Side-chain replacements in a minibinder against 3-dehydroquinate dehydratase

The target is 3-dehydroquinate dehydratase from Tsukamurella, an enzyme of the shikimate pathway.

Target sequence: MIRESDAHGVGQLSHFRCRGGRYSGAMGPRILVLNGPNLNMLGVRQPQVYGDNSYADIVEICRKAASERSAEVEVRQTNDESELLGWIHAVARERNFSAIVINPAAWTHTSVALADALVIPEVPIIEVHISNVHAREPFRHHSYVSPIAAGVIAGFGPAGYRYAVDRAVDLS

Starting binder, 77 residues: GYEALLARRDALVERMEELVEEAEDPAFKLDVEEYVEAMKQSLKRADDLARALEVIEEMFEEMAESVAENREAAANQ

The two are predicted to dock like this:
């Protein structure tokens, strides 16, 4: 039995948690980690930019972070934008995740549709990037996701996913 | 009209494909290819093609400048 207060400093004995959105899971926080195009190729391309870690390493980082918080996590990747949008819509309909961590990759900079979709589930969004996109070419500097995200984590390598999952649990 | 927007989209896609060929550094070319594919998908899935074209054209022009700079750097080696 876990006690939560309605606000910091209130001190009420309460057996509910403040939801950041529409989540009805019985087991505590459940985090969906979404990965956009070409992230399945980590460890193969551009190791001087992205390091030597593979996509499987990202999945393991997310699983360890969630486990340390007694939270569940599911990690997905797609190169098809319509599939990504469908997954986000399913979160809204099924109410089965308490927060979304997303590395949108190139769709960060190109997709208003992704940004519009991400607000529909009404759960906290954490945007993550492996590289510091702000230190790279100008076309990488603008994000359609950052204005609707609860936070942005960029430039910490694969460890950024640990930070993002940990924060997503806090916001759940 | 809508036909004008479709023609504009098709012209932009052609420019994107030409830009991939202009990227000479192999690692940067992979980035350009990735972003061109993302732009094409965003144009294809847009509810509002006129809005999507404005967004993608601006990003495309910034990317084209980066390709030109990359080519100049390679030429000076």
């Amino acid at each position: 039995m876990i006690r939560e207060s309605d606000a910091h400093g209130v001190g009420q004995l309460s057996h509910f948690r403040c939801r950041g959105g529409r989540y009805s899971g019985a087991m505590g926080p459940r985090i969906l980690v979404l990965n956009g195009p070409n992230l399945n190729m980590l460890g193969v391309r551009q190791p001087q930019v992205y390091g030597d870690n593979s996509y499987a390493d990202i999945v393991e980082i997310c699983r360890k972070a969630a486990s340390e918080r007694s939270a569940e996590v599911e990690v997905r990747q797609t190169n098809d934008e319509s599939e990504l949008l469908g997954w986000i819509h399913a979160v809204a309909r099924e109410r089965n995740f308490s927060a979304i961590v997303i590395n949108p990759a190139a769709w960060t900079h190109t997709s208003v549709a992704l940004a519009d979709a991400l607000v529909i589930p009404e759960v906290p969004i954490i945007e993550v990037h492996i590289s510091n996109v702000h230190a790279r070419e100008p076309f990488r500097h603008h994000s359609y996701v950052s204005p609707i995200a609860a936070g942005v984590i960029a430039g910490f390598g694969p460890a950024g996913y640990r930070y993002a999952v940990d924060r997503a649990v806090d916001l759940s | 009209g809508y036909e004008a927007l479709l023609a504009r989209r098709d012209a932009l896609v052609e420019r994107m494909e030409e830009l991939v060929e202009e990227a000479e550094d192999p690692a940067f070319k992979l980035d350009v290819e990735e972003y061109v594919e993302a732009m094409k998908q965003s144009l294809k899935r847009a509810d509002d093609l006129a809005r999507a074209l404005e967004v993608i054209e601006e990003m495309f022009e910034e990317m084209a400048e980066s390709v030109a700079e990359n080519r100049e750097a390679a030429a000076n080696q």

The site spans helices and loops of the target. It includes nonpolar A106, V112 and F139, polar H109, T110 and Y144, and charged R45, E81, E137 and R140. The binder faces it with its second and third helices.

Every structure and outcome here comes from computer prediction, and none has been measured in a lab. Each round makes one or two replacements in the template, the best design so far, and is judged against it.

1. Problem: What does A38S, in the binder's second helix, do? Solution: It is predicted to be very harmful. Binder A38 rests against target A106, whereas the serine variant cannot be placed reliably on the target. A hydroxyl may be hard to accommodate in this small nonpolar contact.

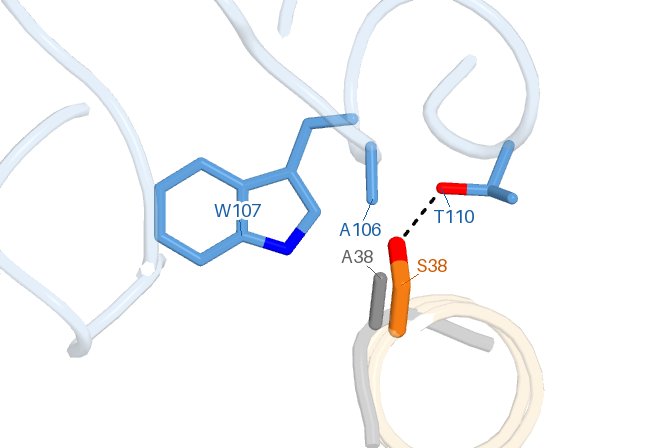
A38S, with the old side chain in gray, the new in orange, and target A106, W107 and T110 in blue. The close-ups each come from a single predicted structure, whose polar contacts are dashed; the text goes by what most predictions agree on, which may be fewer bonds.

2. Problem: How does Y35E, one turn away, fare? Solution: The prediction is strongly harmful. Binder Y35 lies against target A106, H109, F139 and R140, hydrogen bonding to H109 and R140. Glutamate keeps only A106 and F139, and binder Q41 and S42 lose contacts with target E81. Burying a charge beside nonpolar groups is probably costly.

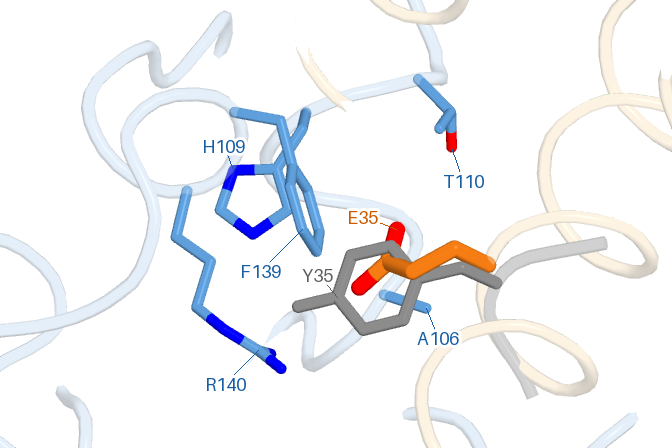
Y35E with target A106, H109, F139 and R140.

3. Problem: What follows from pairing Q41I in the second helix with I56Y in the third? Solution: Together they are predicted to do great harm. Binder Q41 hydrogen bonds to the backbone of target N79 and E81, and binder I56 touches target T110. The variant has no dependable binding geometry. Isoleucine cannot make those bonds and tyrosine may be too bulky, but the effects cannot be separated.

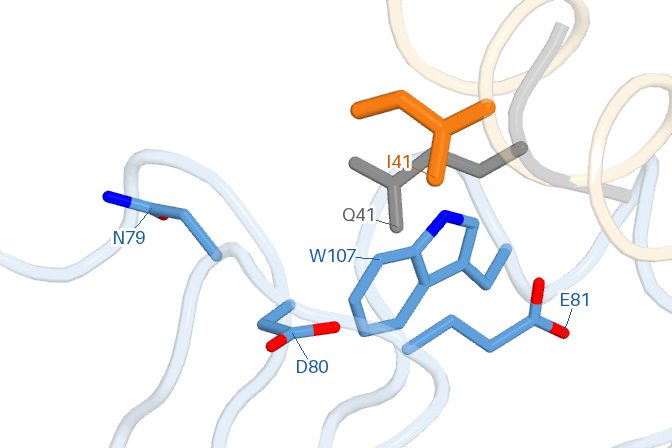
Q41I with target N79, D80, E81 and W107.

4. Problem: And S42Q with E62F, again one on each helix? Solution: This pair is predicted to be highly harmful. Binder S42 hydrogen bonds to target E81 and T110, while binder E62 lies on target F139. The new contacts are unknown because the modelled complex is uncertain. Glutamine may be too long for the serine's place, though E62F could also contribute.

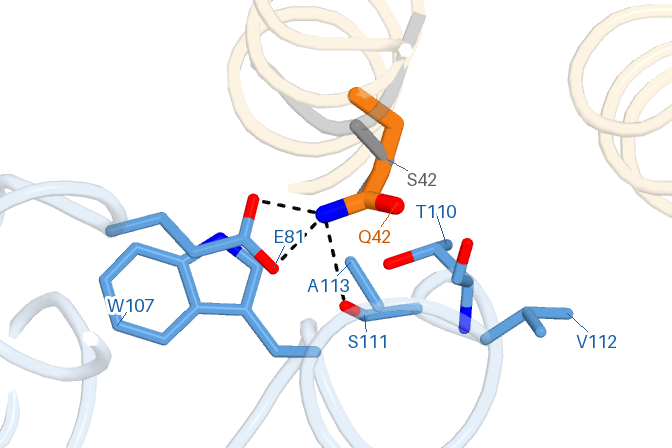
S42Q with target E81, W107, T110 and S111.

5. Problem: What does Q41R do alone? Solution: It is predicted to be severely harmful. Where glutamine bonds to the backbone of target N79 and E81, arginine leaves the binder without a convincing position. Arginine can donate hydrogen bonds too, so glutamine's length and neutral amide may be what matter.

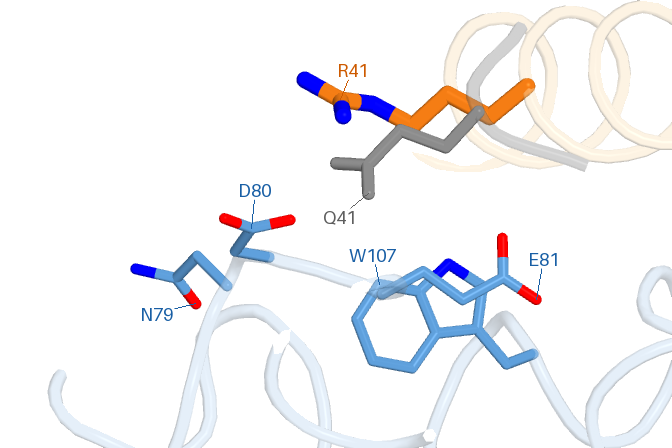
Q41R with target N79, D80, E81 and W107.

6. Problem: How do Y35L and M39V affect the second helix's fit? Solution: They are predicted to be harmful. Of tyrosine's four target partners, binder L35 keeps only F139, while binder V39 touches target T110 as methionine does. Reduced coverage at position 35 is a plausible cause, although it is not tested alone.

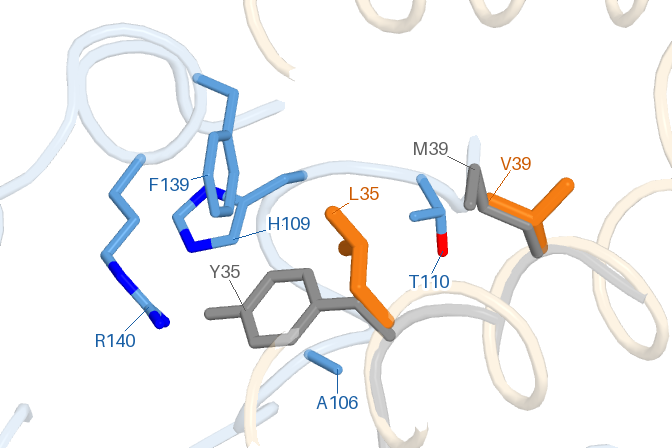
Y35L and M39V with target A106, H109, T110, F139 and R140.

7. Problem: What comes of E62L and M63L in the third helix? Solution: The pair is predicted to be helpful, and both enter the template. Each position touches target F139 before and after, and leucines probably give its ring a more nonpolar setting, though neither can be credited individually. Elsewhere, binder E34 gains a hydrogen bond to target N38, while binder D31 loses its salt bridge to target R136.

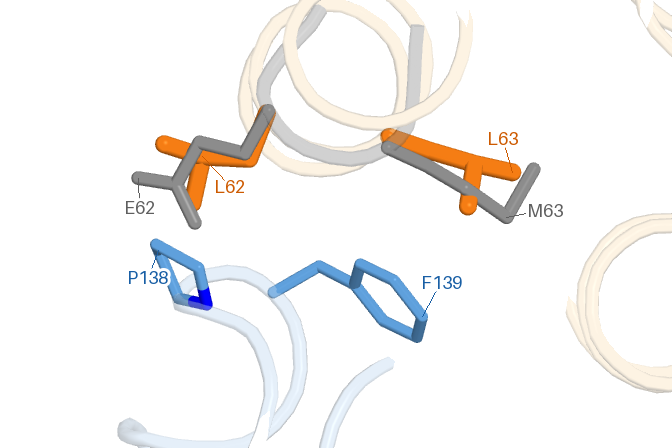
E62L and M63L with target P138 and F139.

8. Problem: What about L30I, in the second helix, with L62R? Solution: The predicted effect is very harmful. Either side chain at binder position 30 only grazes target R45, and binder R62 still meets target F139. The contacts do not explain the drop, though a charge beside that ring may be unfavorable.

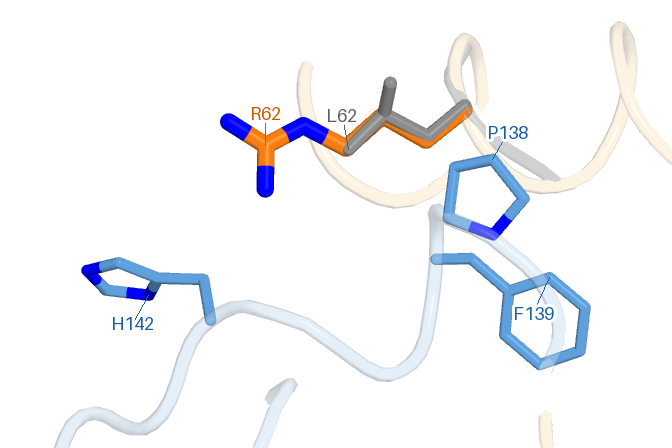
L62R with target P138, F139 and H142.

9. Problem: How does L30G with Y35F compare? Solution: It is predicted to be harmful. Binder F35 sits against target A106, H109, F139 and R140 but lacks tyrosine's hydrogen bonds, and binder G30 gives up a faint contact with target R45. Glycine also tends to destabilize helices, so the missing hydroxyl need not be the cause.

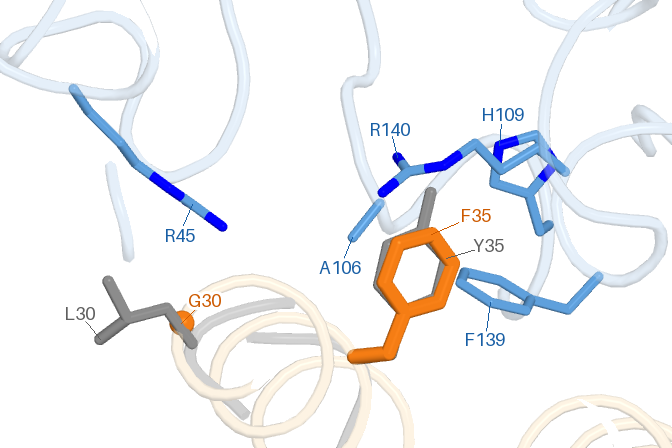
Y35F and L30G with target R45, A106, H109, F139 and R140.

10. Problem: What happens with Y35M? Solution: This replacement is predicted to be helpful and is carried forward. Methionine keeps tyrosine's packing against target A106, H109 and F139 without the hydrogen bonds to H109 and R140. Those bonds therefore seem dispensable, and a flexible, unbranched nonpolar chain may fit this space better than a ring.

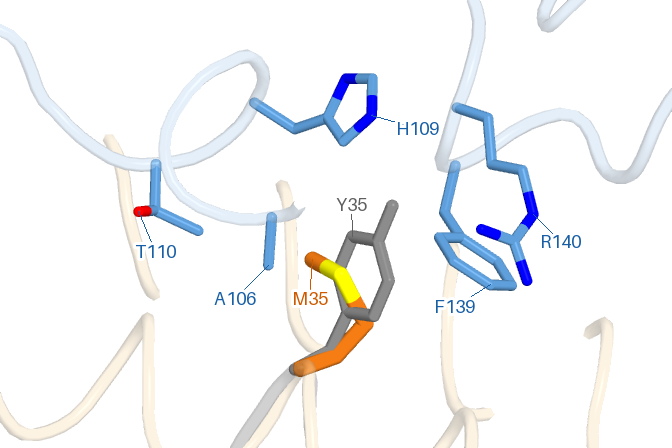
Y35M with target A106, H109, F139 and R140.

11. Problem: What do V55D and L62E do in the third helix? Solution: They are predicted to be strongly harmful. Binder V55 nestles against target V112 and Y144, whereas aspartate offers only a hydrogen bond to Y144. Binder E62 still touches target F139, but binder Q41 loses its hold on target N79 and E81. Both replacements put charge against largely nonpolar surface, and either may be responsible.

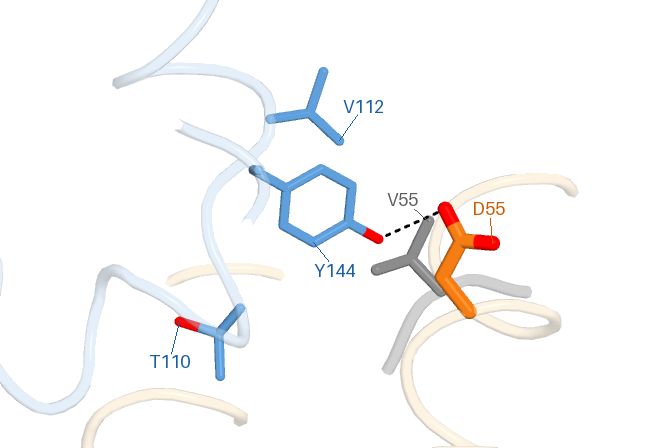
V55D with target T110, V112 and Y144.

12. Problem: How does the neighboring replacement I56W turn out? Solution: It is predicted to be very harmful. Binder I56 contacts target T110, and with tryptophan no trustworthy complex emerges. The large ring probably crowds the interface, which would also fit the result with I56Y in round 3.

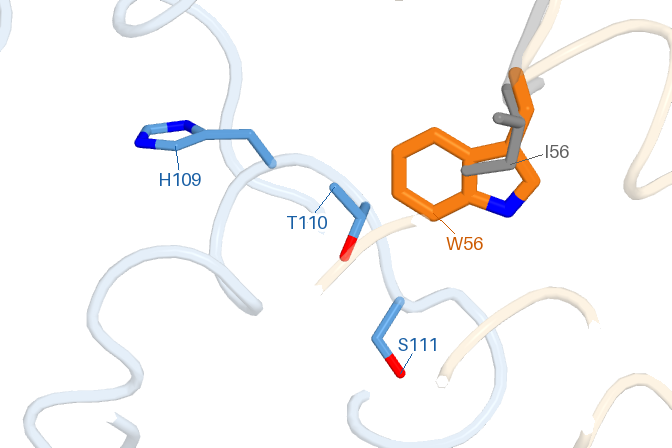
I56W, laid onto the earlier design's pose, with target H109, T110 and S111.

13. Problem: What results from E34V with A38S in the second helix? Solution: The combination is predicted to be highly harmful. Binder E34 forms a salt bridge with target R45 and a hydrogen bond with target N38, neither of which valine can make. The variant's placement is unresolved, but A38S does that alone in round 1, so the cost of E34V is unknown.

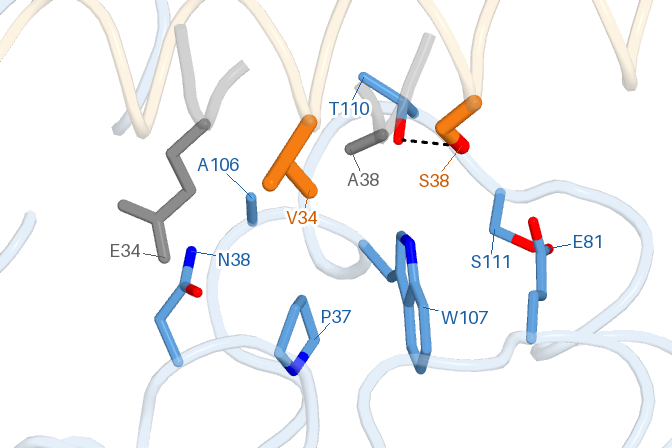
E34V and A38S with target N38, A106, W107 and T110.

14. Problem: What is the effect of F28L, earlier in that helix? Solution: It is predicted to be harmful. Binder F28 leans on target E137 and F139, while leucine makes no consistent contact. The smaller side chain apparently falls short of them.

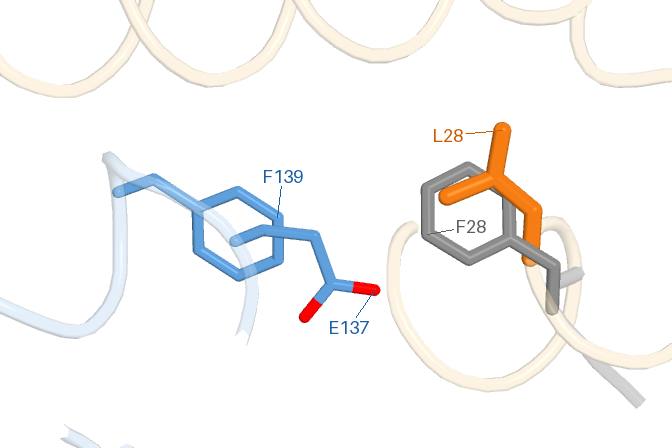
F28L with target E137 and F139.

15. Problem: What does R45Y do in the binder's second helix? Solution: It is predicted to be helpful and joins the template. Tyrosine lies against target E81 and S82 just as arginine does, and binder S42 gains a contact with target S111. A rigid ring may seat this part of the helix better, though the similar contacts leave the reason uncertain.

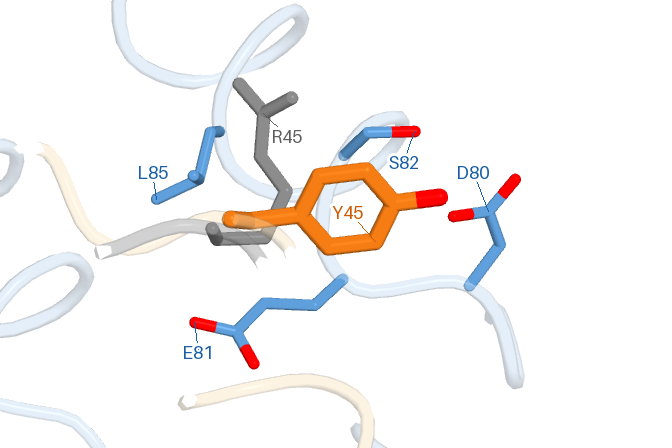
R45Y with target D80, E81, S82 and L85.

The best design carries Y35M, R45Y, E62L and M63L. It is predicted to be far better than the start, and its interface is modelled with confidence.

Final sequence: GYEALLARRDALVERMEELVEEAEDPAFKLDVEEMVEAMKQSLKYADDLARALEVIEEMFELLAESVAENREAAANQ

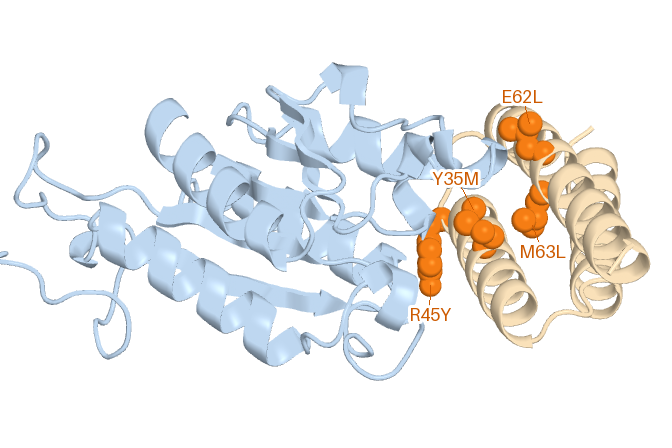
The final complex, with the target in pale blue, the binder in pale orange, and side chains that differ from the start as orange spheres.

What does this target want from a binder? The predictions favor a nonpolar collar around target F139, supplied by binder F28, M35, M59, L62 and L63. Within it, they prefer phenylalanine to leucine at 28, and at 35 a flexible methionine that also reaches target A106 and H109. Nearby, they favor binder A38 against target A106, and the aliphatic binder residues V55 and I56 against target Y144 and T110, respectively.

Around target E81, the favored binder has neutral hydrogen-bonding side chains, Q41 and S42, with an aromatic ring at 45. It also keeps salt bridges from binder D31 and E34 to target arginines, although their value is not tested in isolation. The predictions argue against charge at binder positions 35 and 41, a hydroxyl at 38 and a bulky ring at 56. Charge at 55 or 62 and a longer side chain at 42 also look unfavorable, but that evidence comes only from paired replacements.